A proline lies in one strand of this target, flanked two positions away by an arginine on one side and a tyrosine on the other. The target is a DUF1684 domain-containing protein from an Acidobacteriota bacterium, and the binder is a helical minibinder of 69 residues. All structures and outcomes here are predicted by a model, and none is measured in an experiment.

Target sequence: MDLFLAEGTDSPVPLDRRSWMLPVRYYEPDLAYRVPAYLSVADDQPVFEVPTSTGERRPMQRVGTLEFTLHGESHSLAALVDLTARDELRLFIPFRDETSGEETYAAGRYLDLDRTPTGIYNLDFNRAYHPTCYYDESFDCPFPPPENRLPTPIRAGEKLPPVEEQRFPVGGLPAAAADPDADGG

Starting binder: QSKSVSQRMMEIMLEYFGEEAKDPIYDFFEEAKGEITEEALAQFLKDNNLEEDSDFMLEAFRLLKRKNQ

At the start, the binder's helix 4 lies across the target's Arg34, Pro36 and Tyr38, while helix 1 reaches the target's loop around Thr118. Both helices touch the target's Ile120. Each candidate is built on, and compared with, the best design so far, called the template. Replacements always refer to the binder.

## Candidate 1: I12S + E59M

Ile12 in helix 1 packs against the target's Thr118 and Ile120, and Glu59 in helix 4 rests on its Pro36. With both replaced, the model finds binding less likely, and the template stays. The binder has no reliable placement. Serine may give up useful nonpolar contact, but its effect cannot be separated from that of methionine.

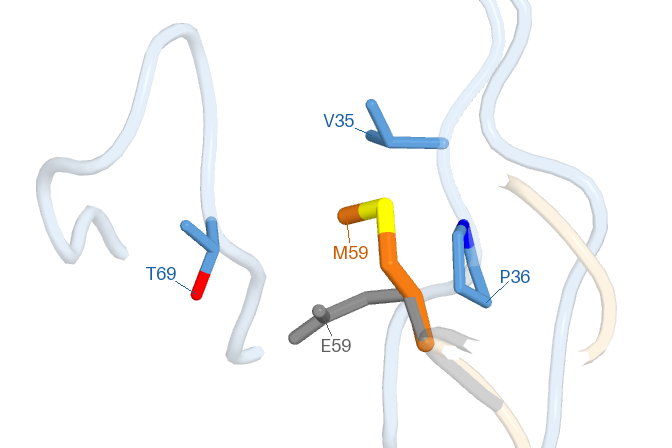
E59M beside the target's Val35, Pro36 and Thr69, with the old side chain gray, the new one orange and target residues blue. Dashes in these pictures mark polar contacts in a single prediction; the description keeps to bonds found in a majority of the models.

## Candidate 2: E11Y + E52W

Glu11 in helix 1 grazes the target's Thr118, and Glu52 in helix 4 leans on its Leu31. The predicted chance of binding hardly moves, so neither replacement is kept. Tyr11 still only brushes Thr118, Trp52 finds no lasting partner, and the binder's Glu15 leaves the target's Thr116. The larger rings seem to add no useful packing.

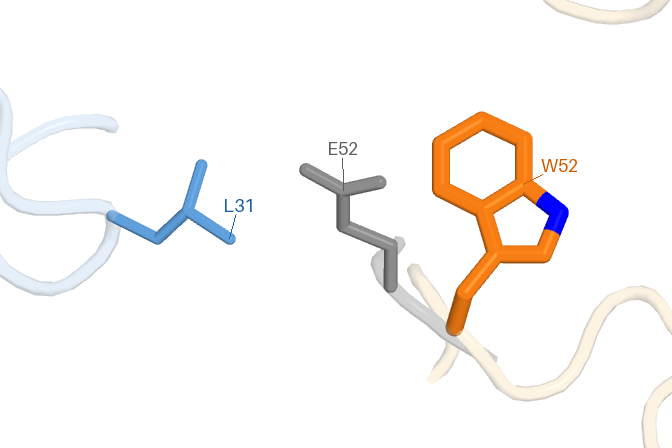
E52W near the target's Leu31.

## Candidate 3: E52D + D53N

Glu52 touches the target's Leu31, while neighboring Asp53 forms a salt bridge with the target's Arg34. By the model, this candidate is about as likely to bind as the template, which remains. Asp52 just reaches Arg34, and Asn53 hydrogen-bonds to it. A neutral polar partner at position 53 appears adequate, at least with aspartate next door.

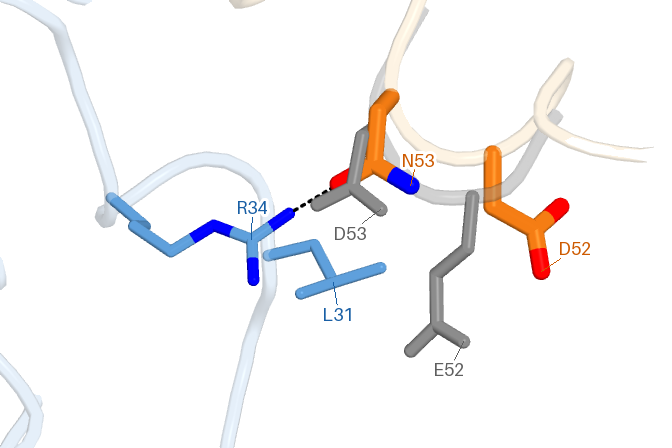
E52D + D53N with the target's Leu31 and Arg34.

## Candidate 4: I12F + E15M

In helix 1, Ile12 meets the target's Thr118 and Ile120, and Glu15 meets its Thr116. The prediction is essentially unchanged, and the pair is set aside. Phe12 extends its contacts to the target's Tyr121, Met15 adds Pro117, and the binder's Leu63 picks up Tyr38. Touching more of the target does not automatically improve a design.

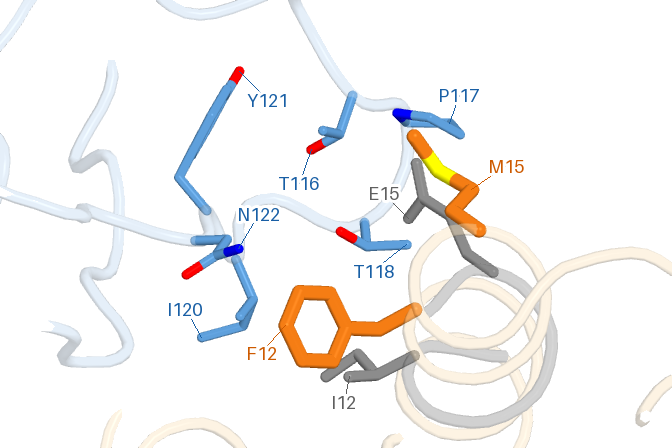
I12F + E15M along the target's Thr116, Pro117, Thr118, Ile120, Tyr121 and Asn122.

## Candidate 5: Y16E + K67R

Tyr16 in helix 1 hydrogen-bonds to the target's Arg34. Lys67 in helix 4 lies against the target's Tyr38 and pairs with the target's Glu67. The model rates this candidate more likely to bind, making it the new template.

Glu16 now forms a salt bridge with Arg34, and Arg67 keeps both of lysine's partners, although the binder's Glu15 loses Thr116. Glutamate complements the target's positive charge, and arginine's flat, charged end suits a ring beside an acid. Either replacement could explain the gain.

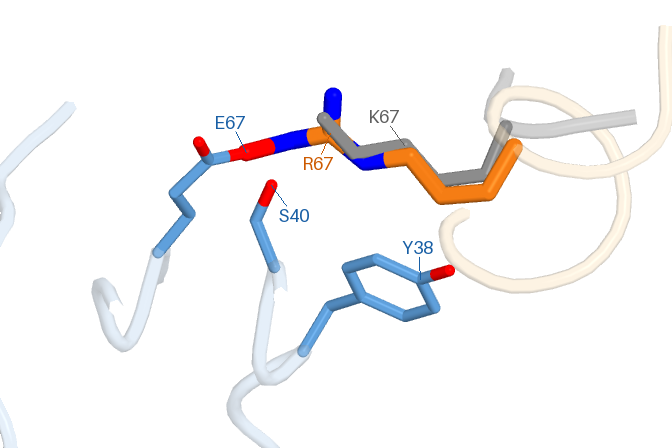
K67R with the target's Tyr38, Ser40 and Glu67.

## Candidate 6: E59F

Glu59 sits against the target's Pro36. Phenylalanine here makes the binder far less likely to bind, by the model, and is dropped. No dependable pose emerges, so new contacts cannot be read. Since the methionine-containing candidate also lost its pose, this position may prefer a polar tip to a wholly nonpolar side chain.

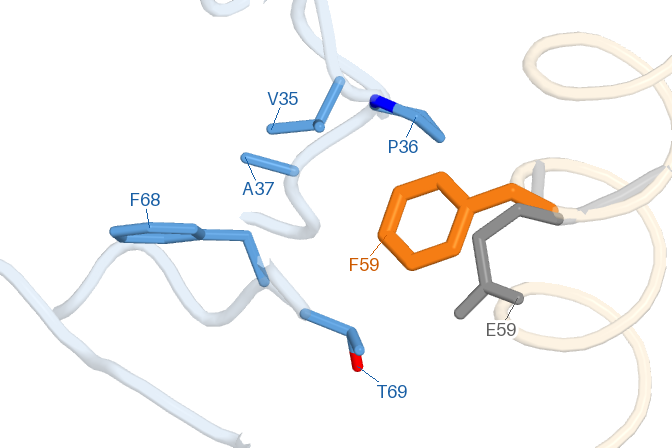
E59F, laid onto the earlier design's pose, near the target's Val35, Pro36, Ala37, Phe68 and Thr69.

## Candidate 7: K3F + N68F

Lys3, in a loop at the binder's beginning, skims the target's Pro117, while Asn68 in helix 4 has no steady partner. Binding becomes more likely in the model, and both replacements enter the template.

The binder's Phe68 packs against the target's Tyr38, whereas Phe3 makes no consistent contact. The binder's Arg8 also regains its starting hydrogen bond to the backbone of the target's Thr118. Contact between the aromatic rings is a plausible cause, though neither replacement is tested alone.

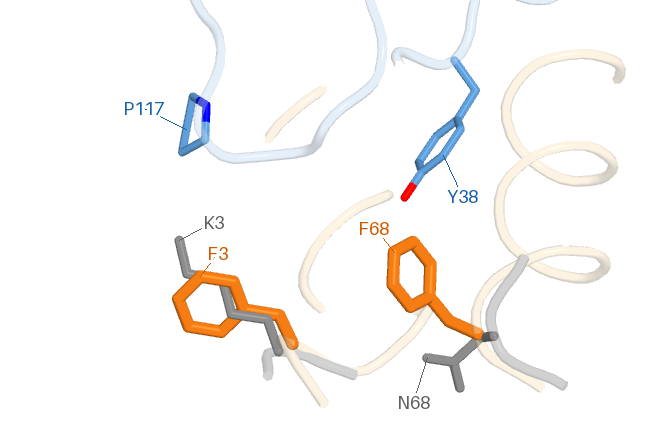
K3F + N68F with the target's Tyr38 and Pro117.

## Candidate 8: E16L

Glu16 holds a salt bridge to the target's Arg34. Leucine leaves the modelled likelihood of binding about level, and glutamate stays. Leu16 has no stable contact with the target, so this bridge seems dispensable, perhaps because the binder's Asp53 is also available to Arg34.

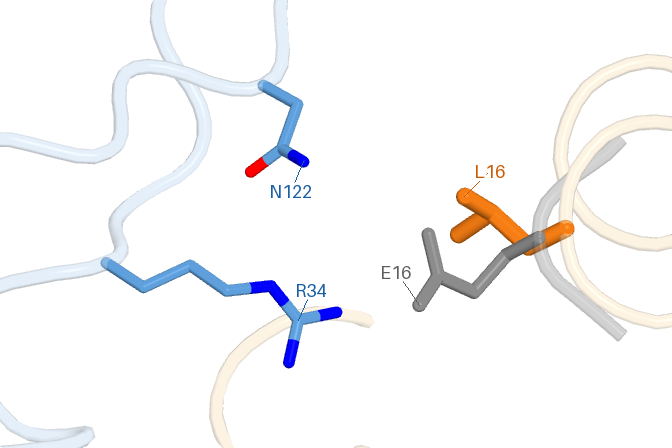
E16L near the target's Arg34 and Asn122.

## Candidate 9: E11I

Glu11 makes only glancing contact with the target's Pro117 and Thr118. With isoleucine, the binder is more likely to bind according to the model, and this becomes the template. Ile11 settles against Thr118. A compact nonpolar side chain probably fits threonine's methyl group better than glutamate does, or than the tyrosine that only brushed it earlier.

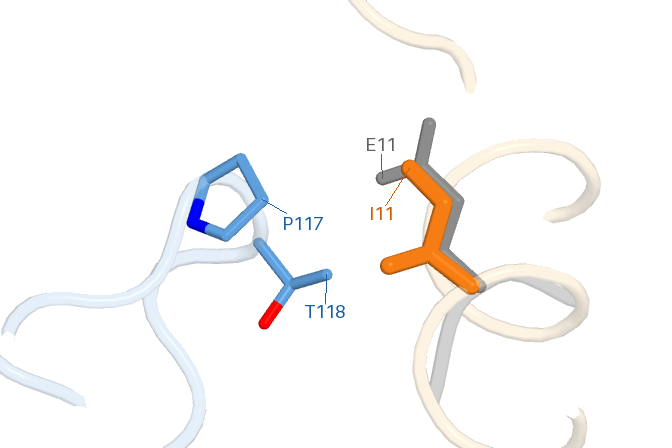
E11I beside the target's Pro117 and Thr118.

## Candidate 10: L63I

Leu63 in helix 4 contacts the target's Pro36, Ala37 and Ile120. The model judges the isoleucine version more likely to bind, so it is carried forward. Ile63 retains Pro36 and Ile120 and exchanges Ala37 for Tyr38. The two amino acids are isomers, so the benefit probably comes from shape, with branching nearer the backbone suiting this nonpolar patch.

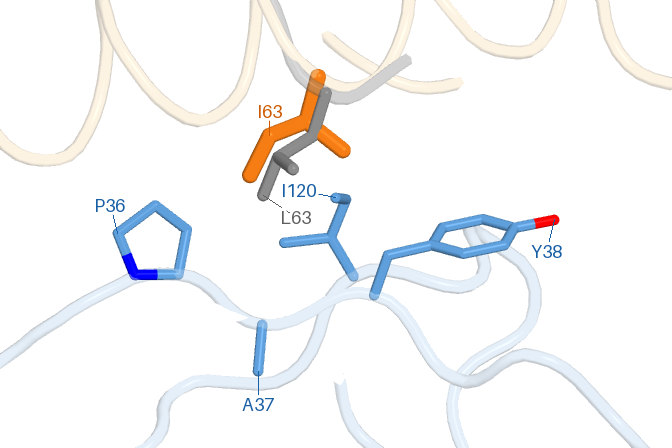
L63I among the target's Pro36, Ala37, Tyr38 and Ile120.

## Candidate 11: R8P + E52W

Arg8 in helix 1 packs against the target's Thr118 and hydrogen-bonds to its backbone, while Glu52 touches the target's Leu31. This pair is less likely to bind, by the model, and is discarded.

Pro8 keeps the packing without the hydrogen bond, Trp52 only grazes Leu31 and Arg34, and the binder's Phe68 loses Tyr38. Because E52W was tolerated in an earlier pair, suspicion falls on proline, which tends to disrupt helices.

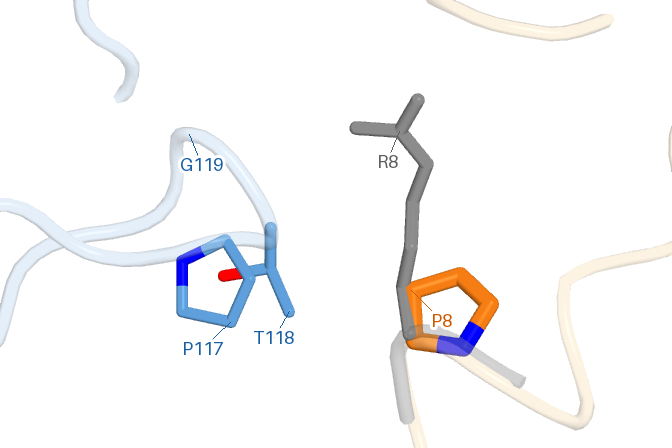
R8P next to the target's Pro117, Thr118 and Gly119.

## Candidate 12: I63F + F68V

Ile63 touches the target's Pro36, Tyr38 and Ile120, and the binder's Phe68 also rests on Tyr38. Predicted binding becomes less likely, and the template holds.

Phe63 leaves Pro36 and Ile120, touching the target's Tyr38, Glu67 and Phe68, while Val68 scarcely reaches Tyr38. Elsewhere, the binder's Phe3, Ala60 and Leu64 gain contacts with Pro117, Ile120 and Tyr38, respectively. These apparently fail to make up for a poorer fit at position 63, position 68 or both.

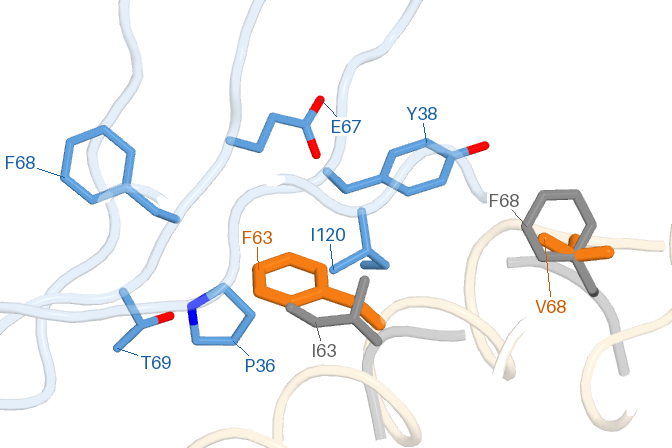
I63F + F68V with the target's Pro36, Tyr38, Glu67, Phe68, Thr69 and Ile120.

## Candidate 13: A60Q

Ala60 in helix 4 places its methyl group against the target's Pro36. The model finds the glutamine variant much less likely to bind, so alanine remains. Gln60 touches both Pro36 and Ile120, and the contacts alone do not explain the drop. A longer, polar side chain may sit badly in a tight nonpolar space.

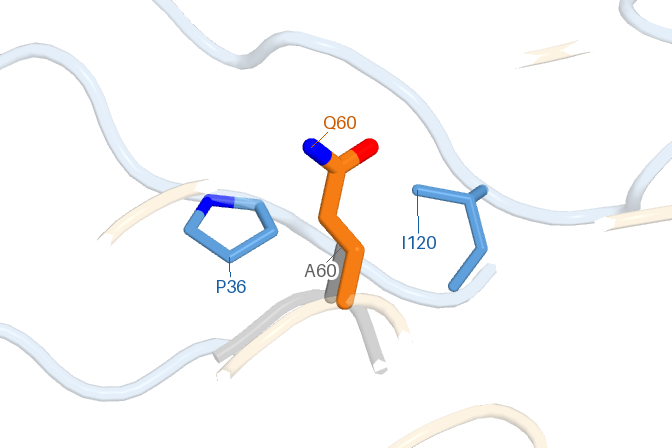
A60Q with the target's Pro36 and Ile120.

## Candidate 14: F56V

Phe56 in helix 4 spreads over the target's Arg34, Val35, Pro36 and Asn122. With valine, the computed likelihood of binding falls sharply, and the replacement is rejected. Val56 makes only faint contact with Arg34 and Pro36. It is probably too short to cover the surface that the broad ring spans.

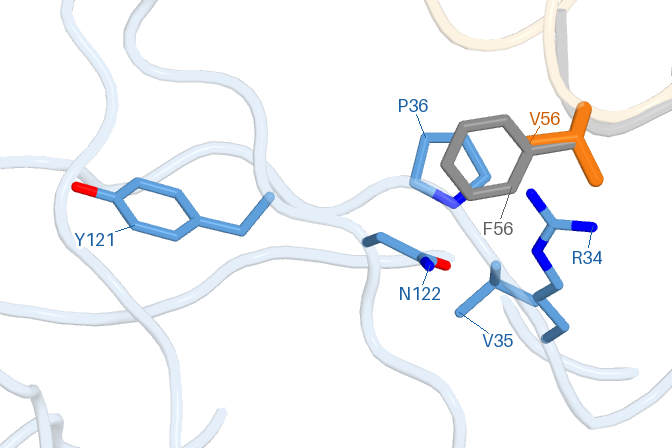
F56V beside the target's Arg34, Val35, Pro36, Tyr121 and Asn122.

## Candidate 15: R8A + I12V

Arg8 hydrogen-bonds to and packs against the target's Thr118, and Ile12 touches Thr118 and Ile120. The model sees little difference in the chance of binding, and the template is retained.

Both smaller residues preserve the packing, but the hydrogen bond disappears. The binder's Phe3 gains the target's Pro117, and the binder's Phe68 loses Tyr38. Neither lost contact seems essential, which supports helix disruption as the reason for the earlier result with proline.

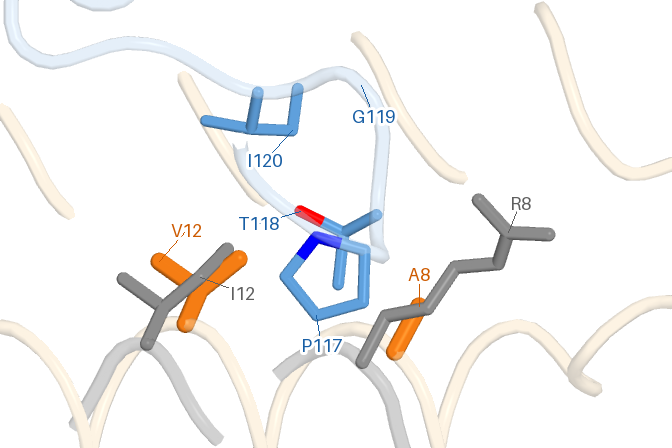
R8A + I12V along the target's Pro117, Thr118, Gly119 and Ile120.

## Candidate 16: E52D

Glu52 lies against the target's Leu31. Shortened to aspartate, it leaves the binder about equally likely to bind in the model, and glutamate is kept. Asp52 still reaches Leu31, consistent with a tolerant position at the edge of the interface.

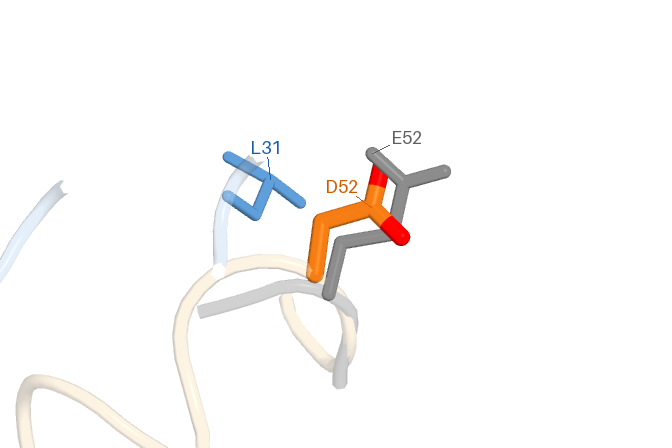
E52D beside the target's Leu31.

## Candidate 17: R8Y + A60S

Arg8 engages the target's Thr118 through packing and a backbone hydrogen bond, while Ala60 sits on its Pro36. By the model, this candidate is far less likely to bind, and it goes no further.

Tyr8 keeps only the packing, Ser60 has marginal contact with Pro36 and Ile120, and the binder's Phe68 loses Tyr38. Given the glutamine result, polarity at position 60 is a likely culprit, although tyrosine may contribute.

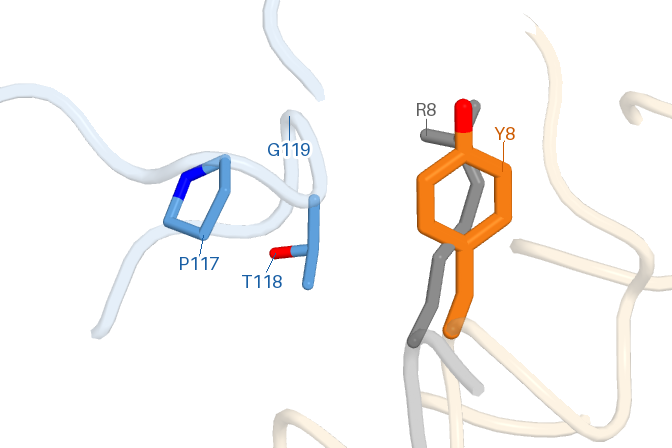
R8Y near the target's Pro117, Thr118 and Gly119.

## Candidate 18: K65L

Lys65 in helix 4 has no lasting contact with the target. The modelled chance of binding stays much the same, and lysine remains. Leu65 finds no partner either, so the added nonpolar surface presumably has nothing to offer the interface.

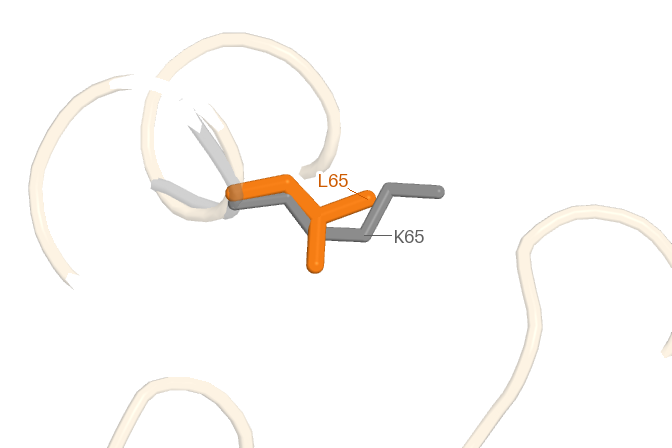
K65L, with no target residue close enough to be drawn.

## What this target wants from a binder

The best design overall is candidate 10, which carries K3F + E11I + Y16E + L63I + K67R + N68F. By the model, it is far more likely to bind than the starting design, and its interface is predicted with confidence.

Final binder: QSFSVSQRMMIIMLEEFGEEAKDPIYDFFEEAKGEITEEALAQFLKDNNLEEDSDFMLEAFRILKRRFQ

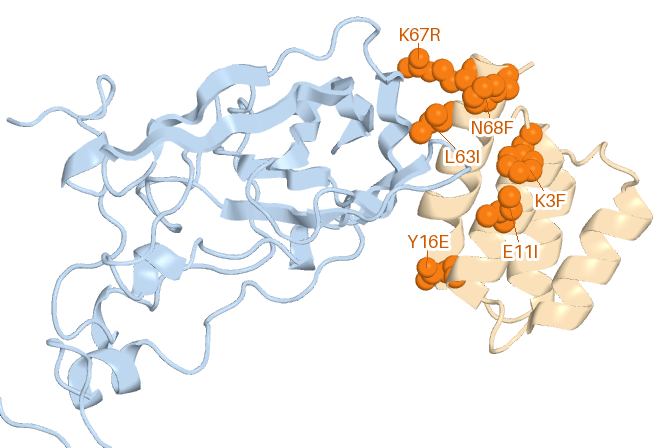
The whole final complex, with the target pale blue, the binder pale orange and the side chains that differ from the start as orange spheres.

The predictions favor a close fit of helix 4 around the target's Pro36. On the binder, that means a broad ring at position 56, glutamate retained at 59, a small nonpolar alanine at 60, and isoleucine at 63 reaching the target's Tyr38 and Ile120. Arginine at 67 and phenylalanine at 68 suit the area around Tyr38, although each arrives as part of a pair.

In helix 1, the predictions favor isoleucine at 11 against the target's Thr118 and accept nonpolar residues of several sizes at 12. The target's Arg34 has acidic partners at binder positions 16 and 53, but either salt bridge appears expendable while the other acid remains. Positions 52 and 65 tolerate the replacements tried.

The predictions argue most directly against shrinking Phe56, or placing phenylalanine at 59 or glutamine at 60. Paired replacements also suggest avoiding proline at 8, serine at 12 or 60, and phenylalanine at 63 together with valine at 68.